The target was a DUF4262 domain-containing protein from Microbacteriaceae, and its partner was a 64-residue minibinder.

Target sequence: MGAAKVRVMDSPNERAFADLKRMVDTYGWAVRHVLGIASAAPFSYTVGLTTRGWDELLITGLPADVADVFIRNAVDEQESRGAFQPGDRTDALTESGSVALIRVDDRRGLTAAERMLGDFEALQMVWPDSSGNLPWDIGYRNTPEAQPVLGPTPRPNRAP

Starting binder sequence: MKLTAEELREKTAEAAEKGDIKGYFELSRELAKVLKEEGIFKVKLPPEKELIVVDLNGNPVDVQ

In silico complex, binder last:
Amino acid sequence: MGAAKVRVMDSPNERAFADLKRMVDTYGWAVRHVLGIASAAPFSYTVGLTTRGWDELLITGLPADVADVFIRNAVDEQESRGAFQPGDRTDALTESGSVALIRVDDRRGLTAAERMLGDFEALQMVWPDSSGNLPWDIGYRNTPEAQPVLGPTPRPNRAP
Amino acid sequence: MKLTAEELREKTAEAAEKGDIKGYFELSRELAKVLKEEGIFKVKLPPEKELIVVDLNGNPVDVQ
């Protein structure tokens, strides 16, 4: 009976993890993209930035192809300016408003990062709506479910 | 008739639930176009086919 041979080789999620690990081993880091369903917005996150001494990056609520560009541009920005910190903002990624960087408290969904890295920290890249508002701003135009926020939101009265 | 971003999110999620992977990526691309038209991001949309996408259980949903 060849069940063990089949299980070792053909588990789809193990193959996808192995592919991701190959990318991390080859290039130092990679991006995992998770599709959206009715009960959970799509999200994308890095695996491997930790070995550079940087937090992993997470973005929620965007299609994978858009999220990938945001993440890669953010990594490029860090290479030129240094690592983002919680509370940072960047205008370089959007035409309207700023992307905010916040600490990720709920890392449970970042399973490939946990599996490959063990303990890690992450920042969420929170993108603005078409009016430049972030999810915690008065006038934010998307539903909360469109961009789940997985950490503490900045206090509005302390914004620069 | 052009769908809103919210309608496209809903339809994209429906495609995922049905296992309609081609439809998922087509609708996801339409959502990306709508988000770009809204001025959400500066950058050119990348080719779709070069991304690995998984479901919540880590199973790939892209045709390799």

The site on the target included a strand and loop running from R32 to A38, a loop and helix from G61 to F70, and outlying loops around E95 and S130. The binder met it with two helices and an extended tail carrying a short strand. All structures and outcomes described here were predicted by computation, and none was checked by experiment.

## Trial 1: R29K

In the starting design, the first running best, R29 in the binder's second helix formed a salt bridge with target D65. R29K was worth a look, because it was predicted to impair binding. Lysine kept the charge but only grazed D65, suggesting that the pairing needed arginine's reach.

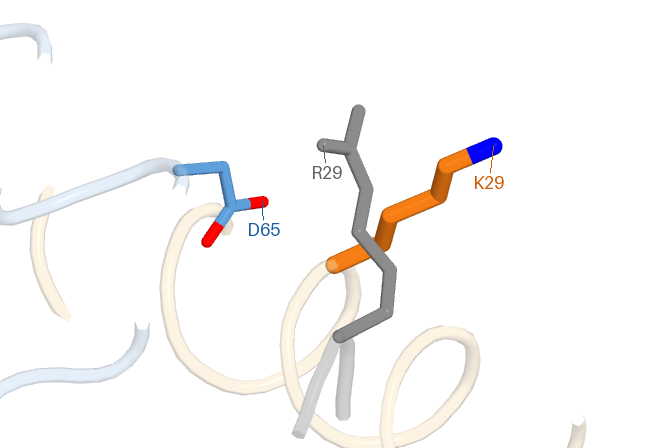
R29K beside target D65, with the old side chain in gray, the new one in orange and the target in blue. Dashes in these pictures mark polar contacts in a single prediction; some don't hold up in repeat predictions, and the text doesn't count them.

## Trial 2: D55Y

Binder D55, just past the short strand, rested against target L35. Versus the running best, D55Y was predicted to bind far worse. The binder could no longer be placed reliably, so no contacts were available to explain the loss.

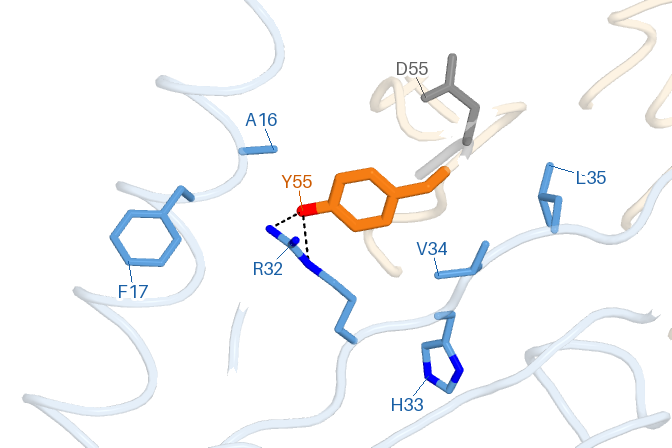
D55Y with target A16, F17 and R32 to L35.

## Trial 3: L35G

The binder's own L35, in its second helix, lightly brushed target L62 and P63. The computed outcome of L35G was a loss of binding. Glycine made no lasting contact, and binder R9 and A13 lost their partners. The leucine may have helped position the helices.

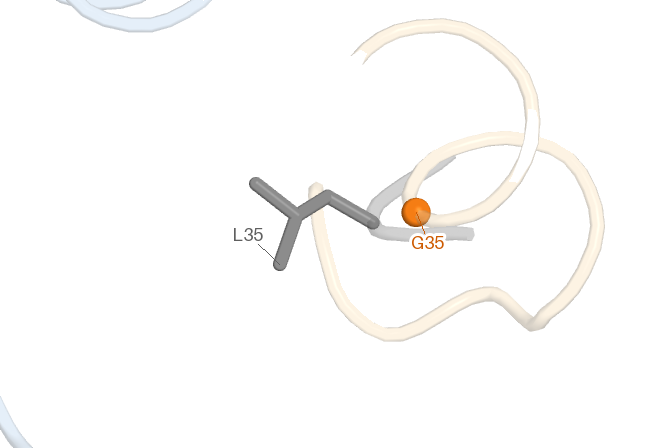
L35G, with the old binder overlaid on the new pose and no target residue near enough to draw.

## Trial 4: L51M

Binder L51, in the loop before the strand, nestled among target H33, A64, D65 and D68. The edit modeled here was L51M, and it appeared to impair binding severely. No dependable arrangement of the complex emerged. Possibly the flexible, unbranched methionine filled this niche less well than leucine.

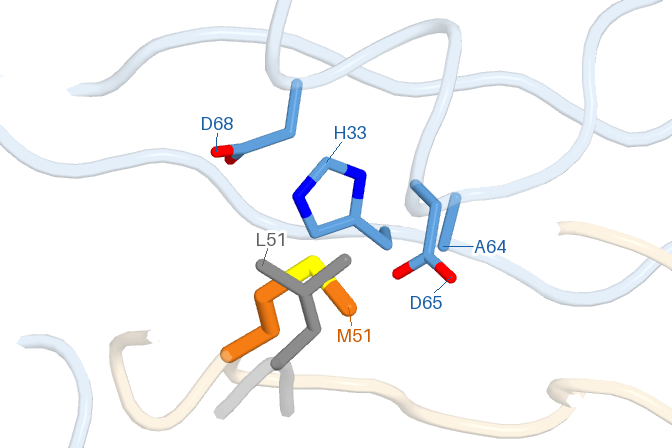
L51M among target H33, A64, D65 and D68.

## Trial 5: L31W

Binder L31, in the second helix, lay against target P63. L31W merited attention, because it greatly improved predicted binding. Tryptophan covered target P42, G61, L62 and P63, its broad ring probably burying proline and backbone surface beyond leucine's reach. This variant became the running best.

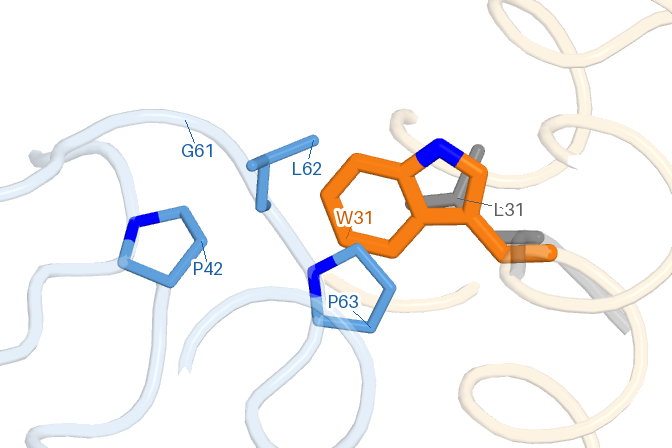
L31W with target P42, G61, L62 and P63.

## Trial 6: Y24R

Binder Y24, in the second helix, touched target L35 and hydrogen-bonded to the backbone of target G36. Versus the running best, Y24R was expected to bind far worse. Arginine still met L35 but lost the hydrogen bond. Tyrosine's rigid ring likely both covered the leucine and aimed its hydroxyl at the backbone.

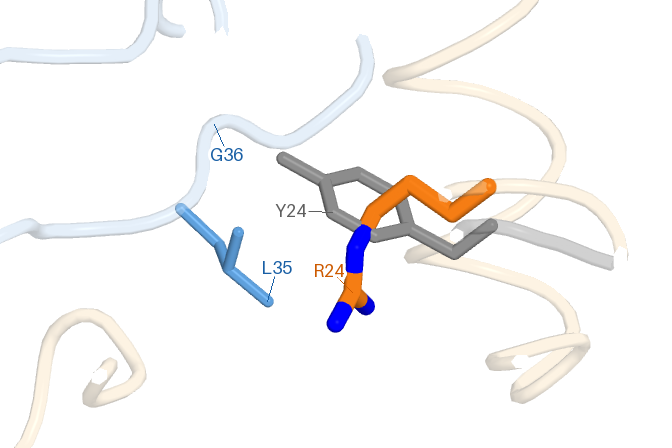
Y24R beside target L35 and G36.

## Trial 7: R9Y

Binder R9, in the first helix, leaned on target A146. The predicted outcome of R9Y was a large loss of binding. Tyrosine kept that contact and added a hydrogen bond to the backbone of target E145, so the local contacts did not explain the result. Farther away, binder D55 and N57 lost contacts.

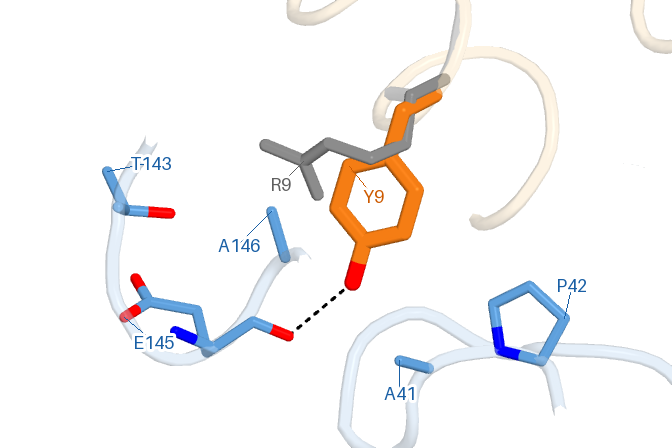
R9Y with target A41, P42, T143, E145 and A146.

## Trial 8: L35W

In the running best, binder L35 sat against target P63. What was modeled in this case was L35W, and it appeared to weaken binding sharply. The new ring met target W127 instead, while binder W31 lost target P42. Its bulk may have pushed the helices out of place.

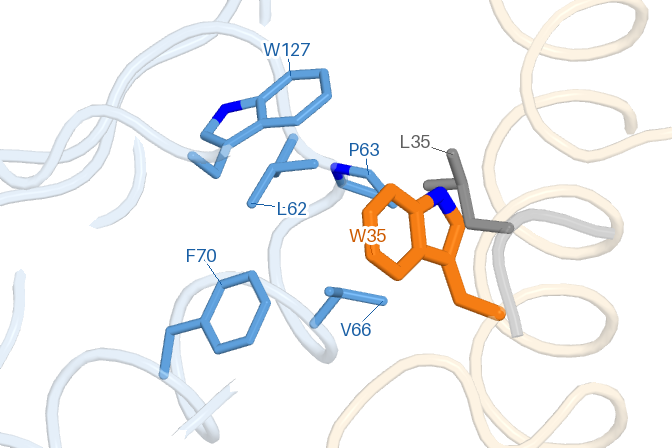
L35W with target L62, P63, V66, F70 and W127.

## Trial 9: N57Y

Binder N57, in a loop of the tail, hydrogen-bonded through its backbone to target N13. N57Y was of interest because it left predicted binding about the same. Tyrosine retained the bond, which presumably did not depend on the side chain. The edit was not carried forward.

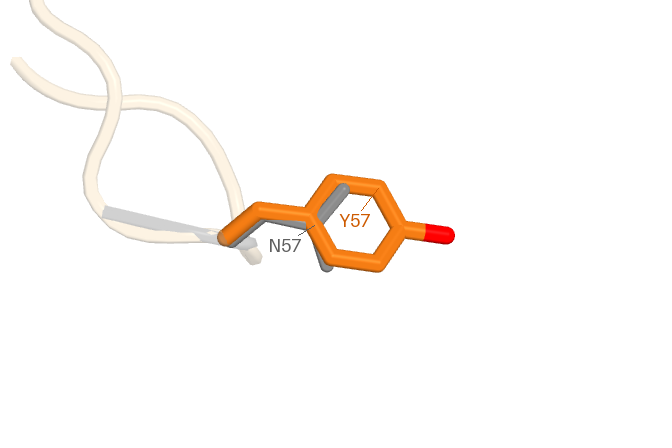
N57Y, with no target residue close enough to draw.

## Trial 10: A13I

Binder A13, in the first helix, touched target I37. Versus the running best, A13I was predicted to bind worse. Isoleucine contacted target G36, I37 and A38, but binder Y24 lost its hydrogen bond to G36. The larger side chain probably crowded this target loop.

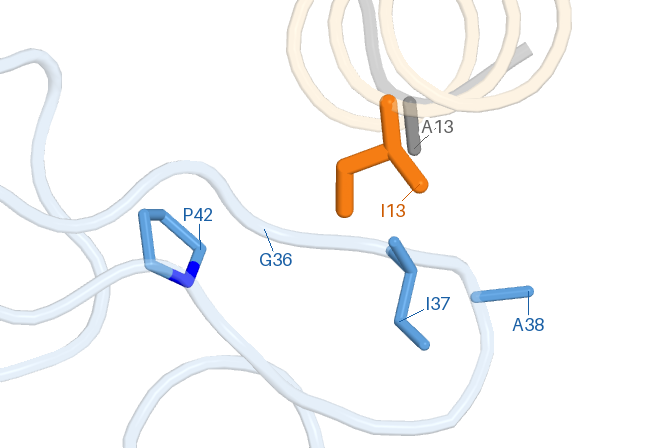
A13I with target G36, I37, A38 and P42.

## Trial 11: R9E

R9E reversed the charge of the binder arginine resting on target A146. The computed outcome was a large loss of binding. Glutamate only skimmed target G61 and A146. Its shorter reach and negative charge may both have hurt, although neutral tyrosine had also fared badly.

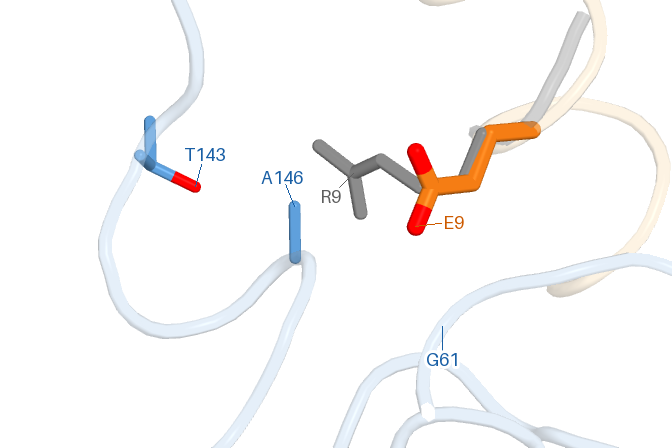
R9E with target G61, T143 and A146.

## Trial 12: A13R

The edit modeled next was A13R, replacing the binder alanine against target I37, and it appeared to impair binding. Arginine lay along target A38 and hydrogen-bonded to its backbone, but the bond from binder Y24 to target G36 again disappeared. Since isoleucine had done likewise, size was the likely problem.

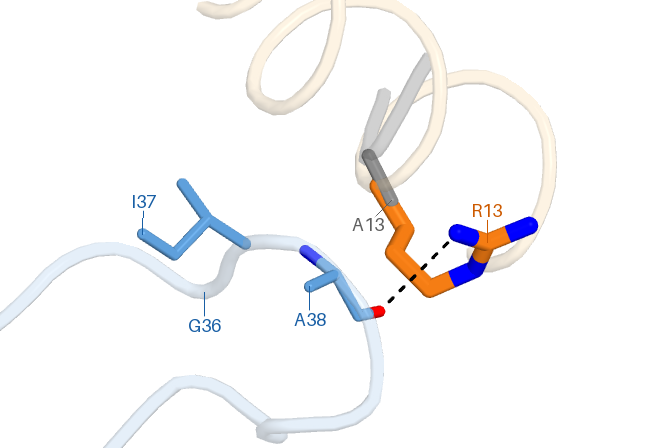
A13R beside target G36, I37 and A38.

## Trial 13: W31Y

Binder W31 spanned target P42, G61, L62 and P63. W31Y was worth examining, because it greatly reduced predicted binding. Tyrosine reached only P63, as leucine had. An aromatic ring alone seemed insufficient without the breadth of tryptophan's fused rings.

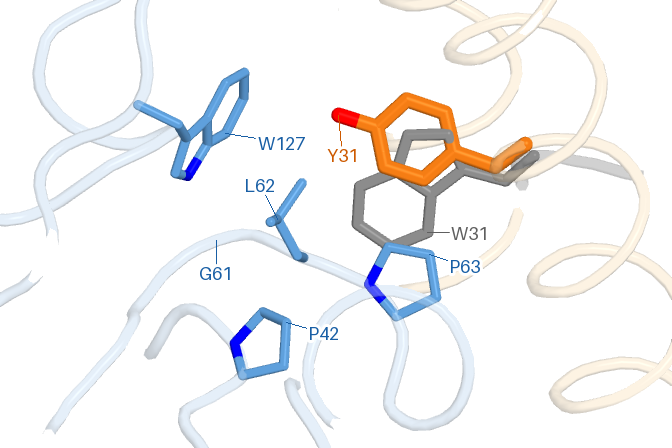
W31Y with target P42, G61, L62, P63 and W127.

## Trial 14: R9V

R9V put a short, branched side chain where the binder's arginine touched target A146. Versus the running best, it was expected to bind far worse. Valine found no stable partner on the target. With tyrosine and glutamate also disfavored, arginine's length, positive charge or both probably mattered.

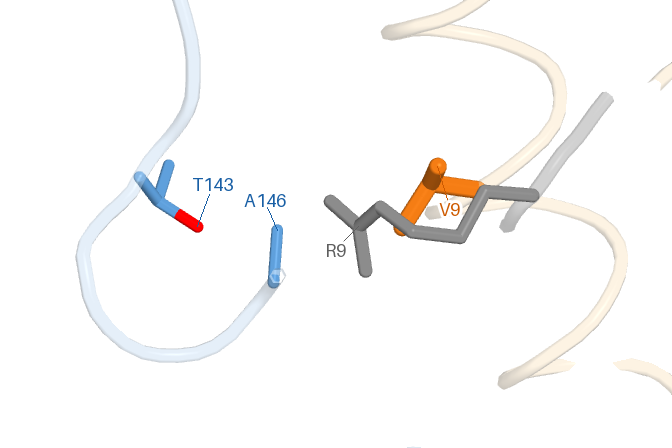
R9V with target T143 and A146.

## Trial 15: F41Y

Binder F41, in the loop after the second helix, pressed against target V66 and F70. The predicted outcome of F41Y was a gain in binding. Tyrosine kept both contacts and added target V69, while binder G39 gained backbone hydrogen bonds with target E95 and S96. The hydroxyl may have resettled the loop while preserving aromatic packing. The edit joined L31W in the running best.

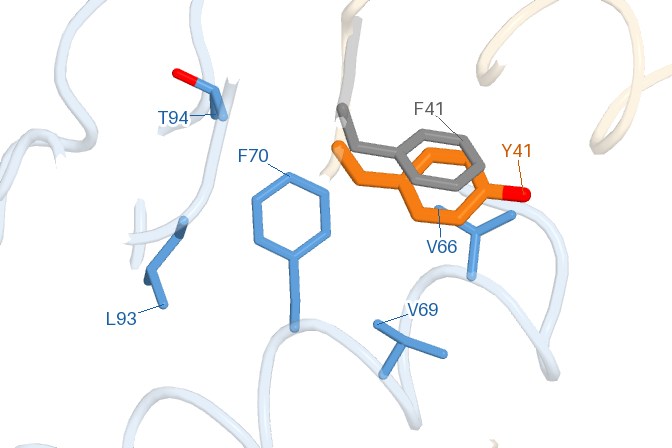
F41Y with target V66, V69, F70, L93 and T94.

## Trial 16: A32I

Binder A32, in the second helix, made only glancing contact with target P63, D65 and V66. When A32I was modeled, it appeared to impair binding. Isoleucine packed against all three, but binder E17 and P47 lost contacts elsewhere. The added bulk may have acted as a wedge.

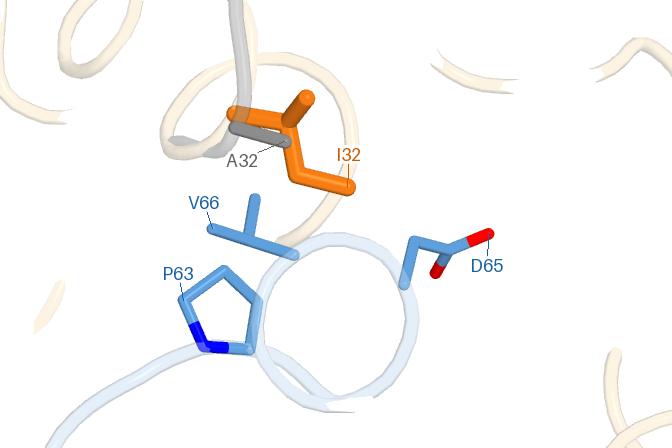
A32I beside target P63, D65 and V66.

## Trial 17: V53Y

Binder V53, in the short strand, rested on target H33. V53Y deserved a look, because it was predicted to weaken binding. Tyrosine met target L35 and A64 instead, and binder D55 lost its contact with that leucine. Compact valine, which favors strands, probably fitted the pairing better.

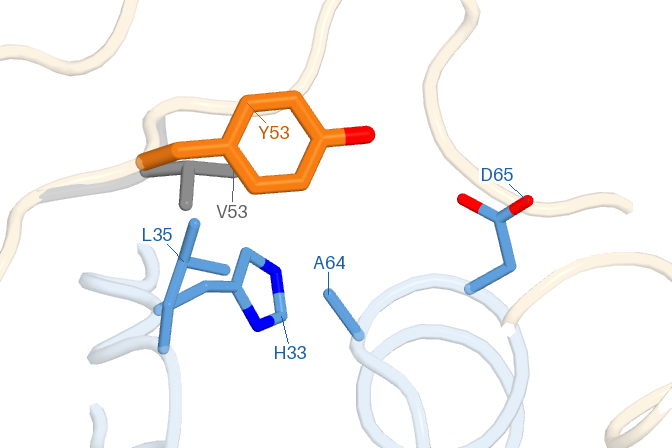
V53Y with target H33, L35, A64 and D65.

## Trial 18: G39I

Binder G39, just after the second helix, formed backbone hydrogen bonds with target E95 and S96. Versus the running best, G39I was predicted to bind worse. Isoleucine gave up those bonds and settled against target W127 and D129, contacts that binder I40 lost. The turn likely needed glycine's backbone freedom.

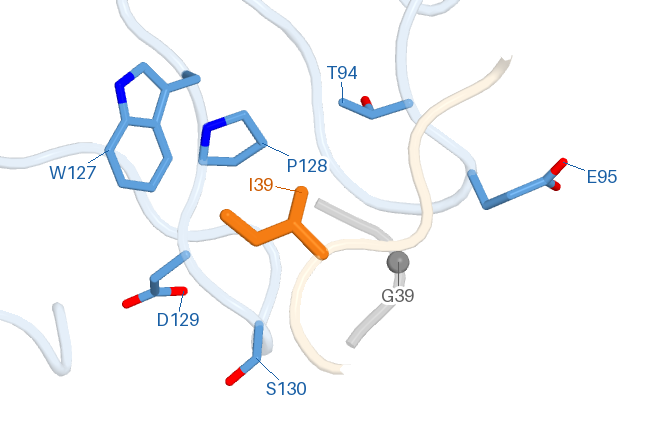
G39I with target T94, E95 and W127 to S130.

## What the predictions favored

The overall best design carried L31W and F41Y and was predicted to bind far better than the start, with a confidently modeled interface.

Final binder sequence: MKLTAEELREKTAEAAEKGDIKGYFELSREWAKVLKEEGIYKVKLPPEKELIVVDLNGNPVDVQ

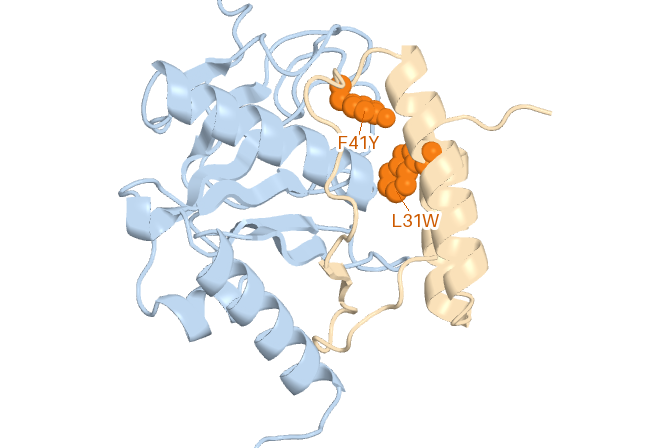
The whole final complex, with the target pale blue, the binder pale orange and the side chains changed by L31W and F41Y as orange spheres.

The predictions favored two aromatic anchors on the binder: tryptophan at position 31, spread over target P42 and G61 to P63, and tyrosine at 41, against target V66, V69 and F70. In the binder's helices they also preferred arginine at 9, tyrosine at 24 for its bond to target G36, arginine over lysine at 29, and a medium-sized leucine at 35. In the tail they favored leucine at 51, valine at 53 and aspartate at 55, in and around the strand whose backbone paired with target H33 and L35. Binder position 57 tolerated tyrosine without benefit.

The predictions disfavored extra bulk at binder positions 13 and 32, where alanine served best of the residues tried, and at 39, where glycine did. Larger side chains there made new contacts of their own, but each cost the binder contacts elsewhere.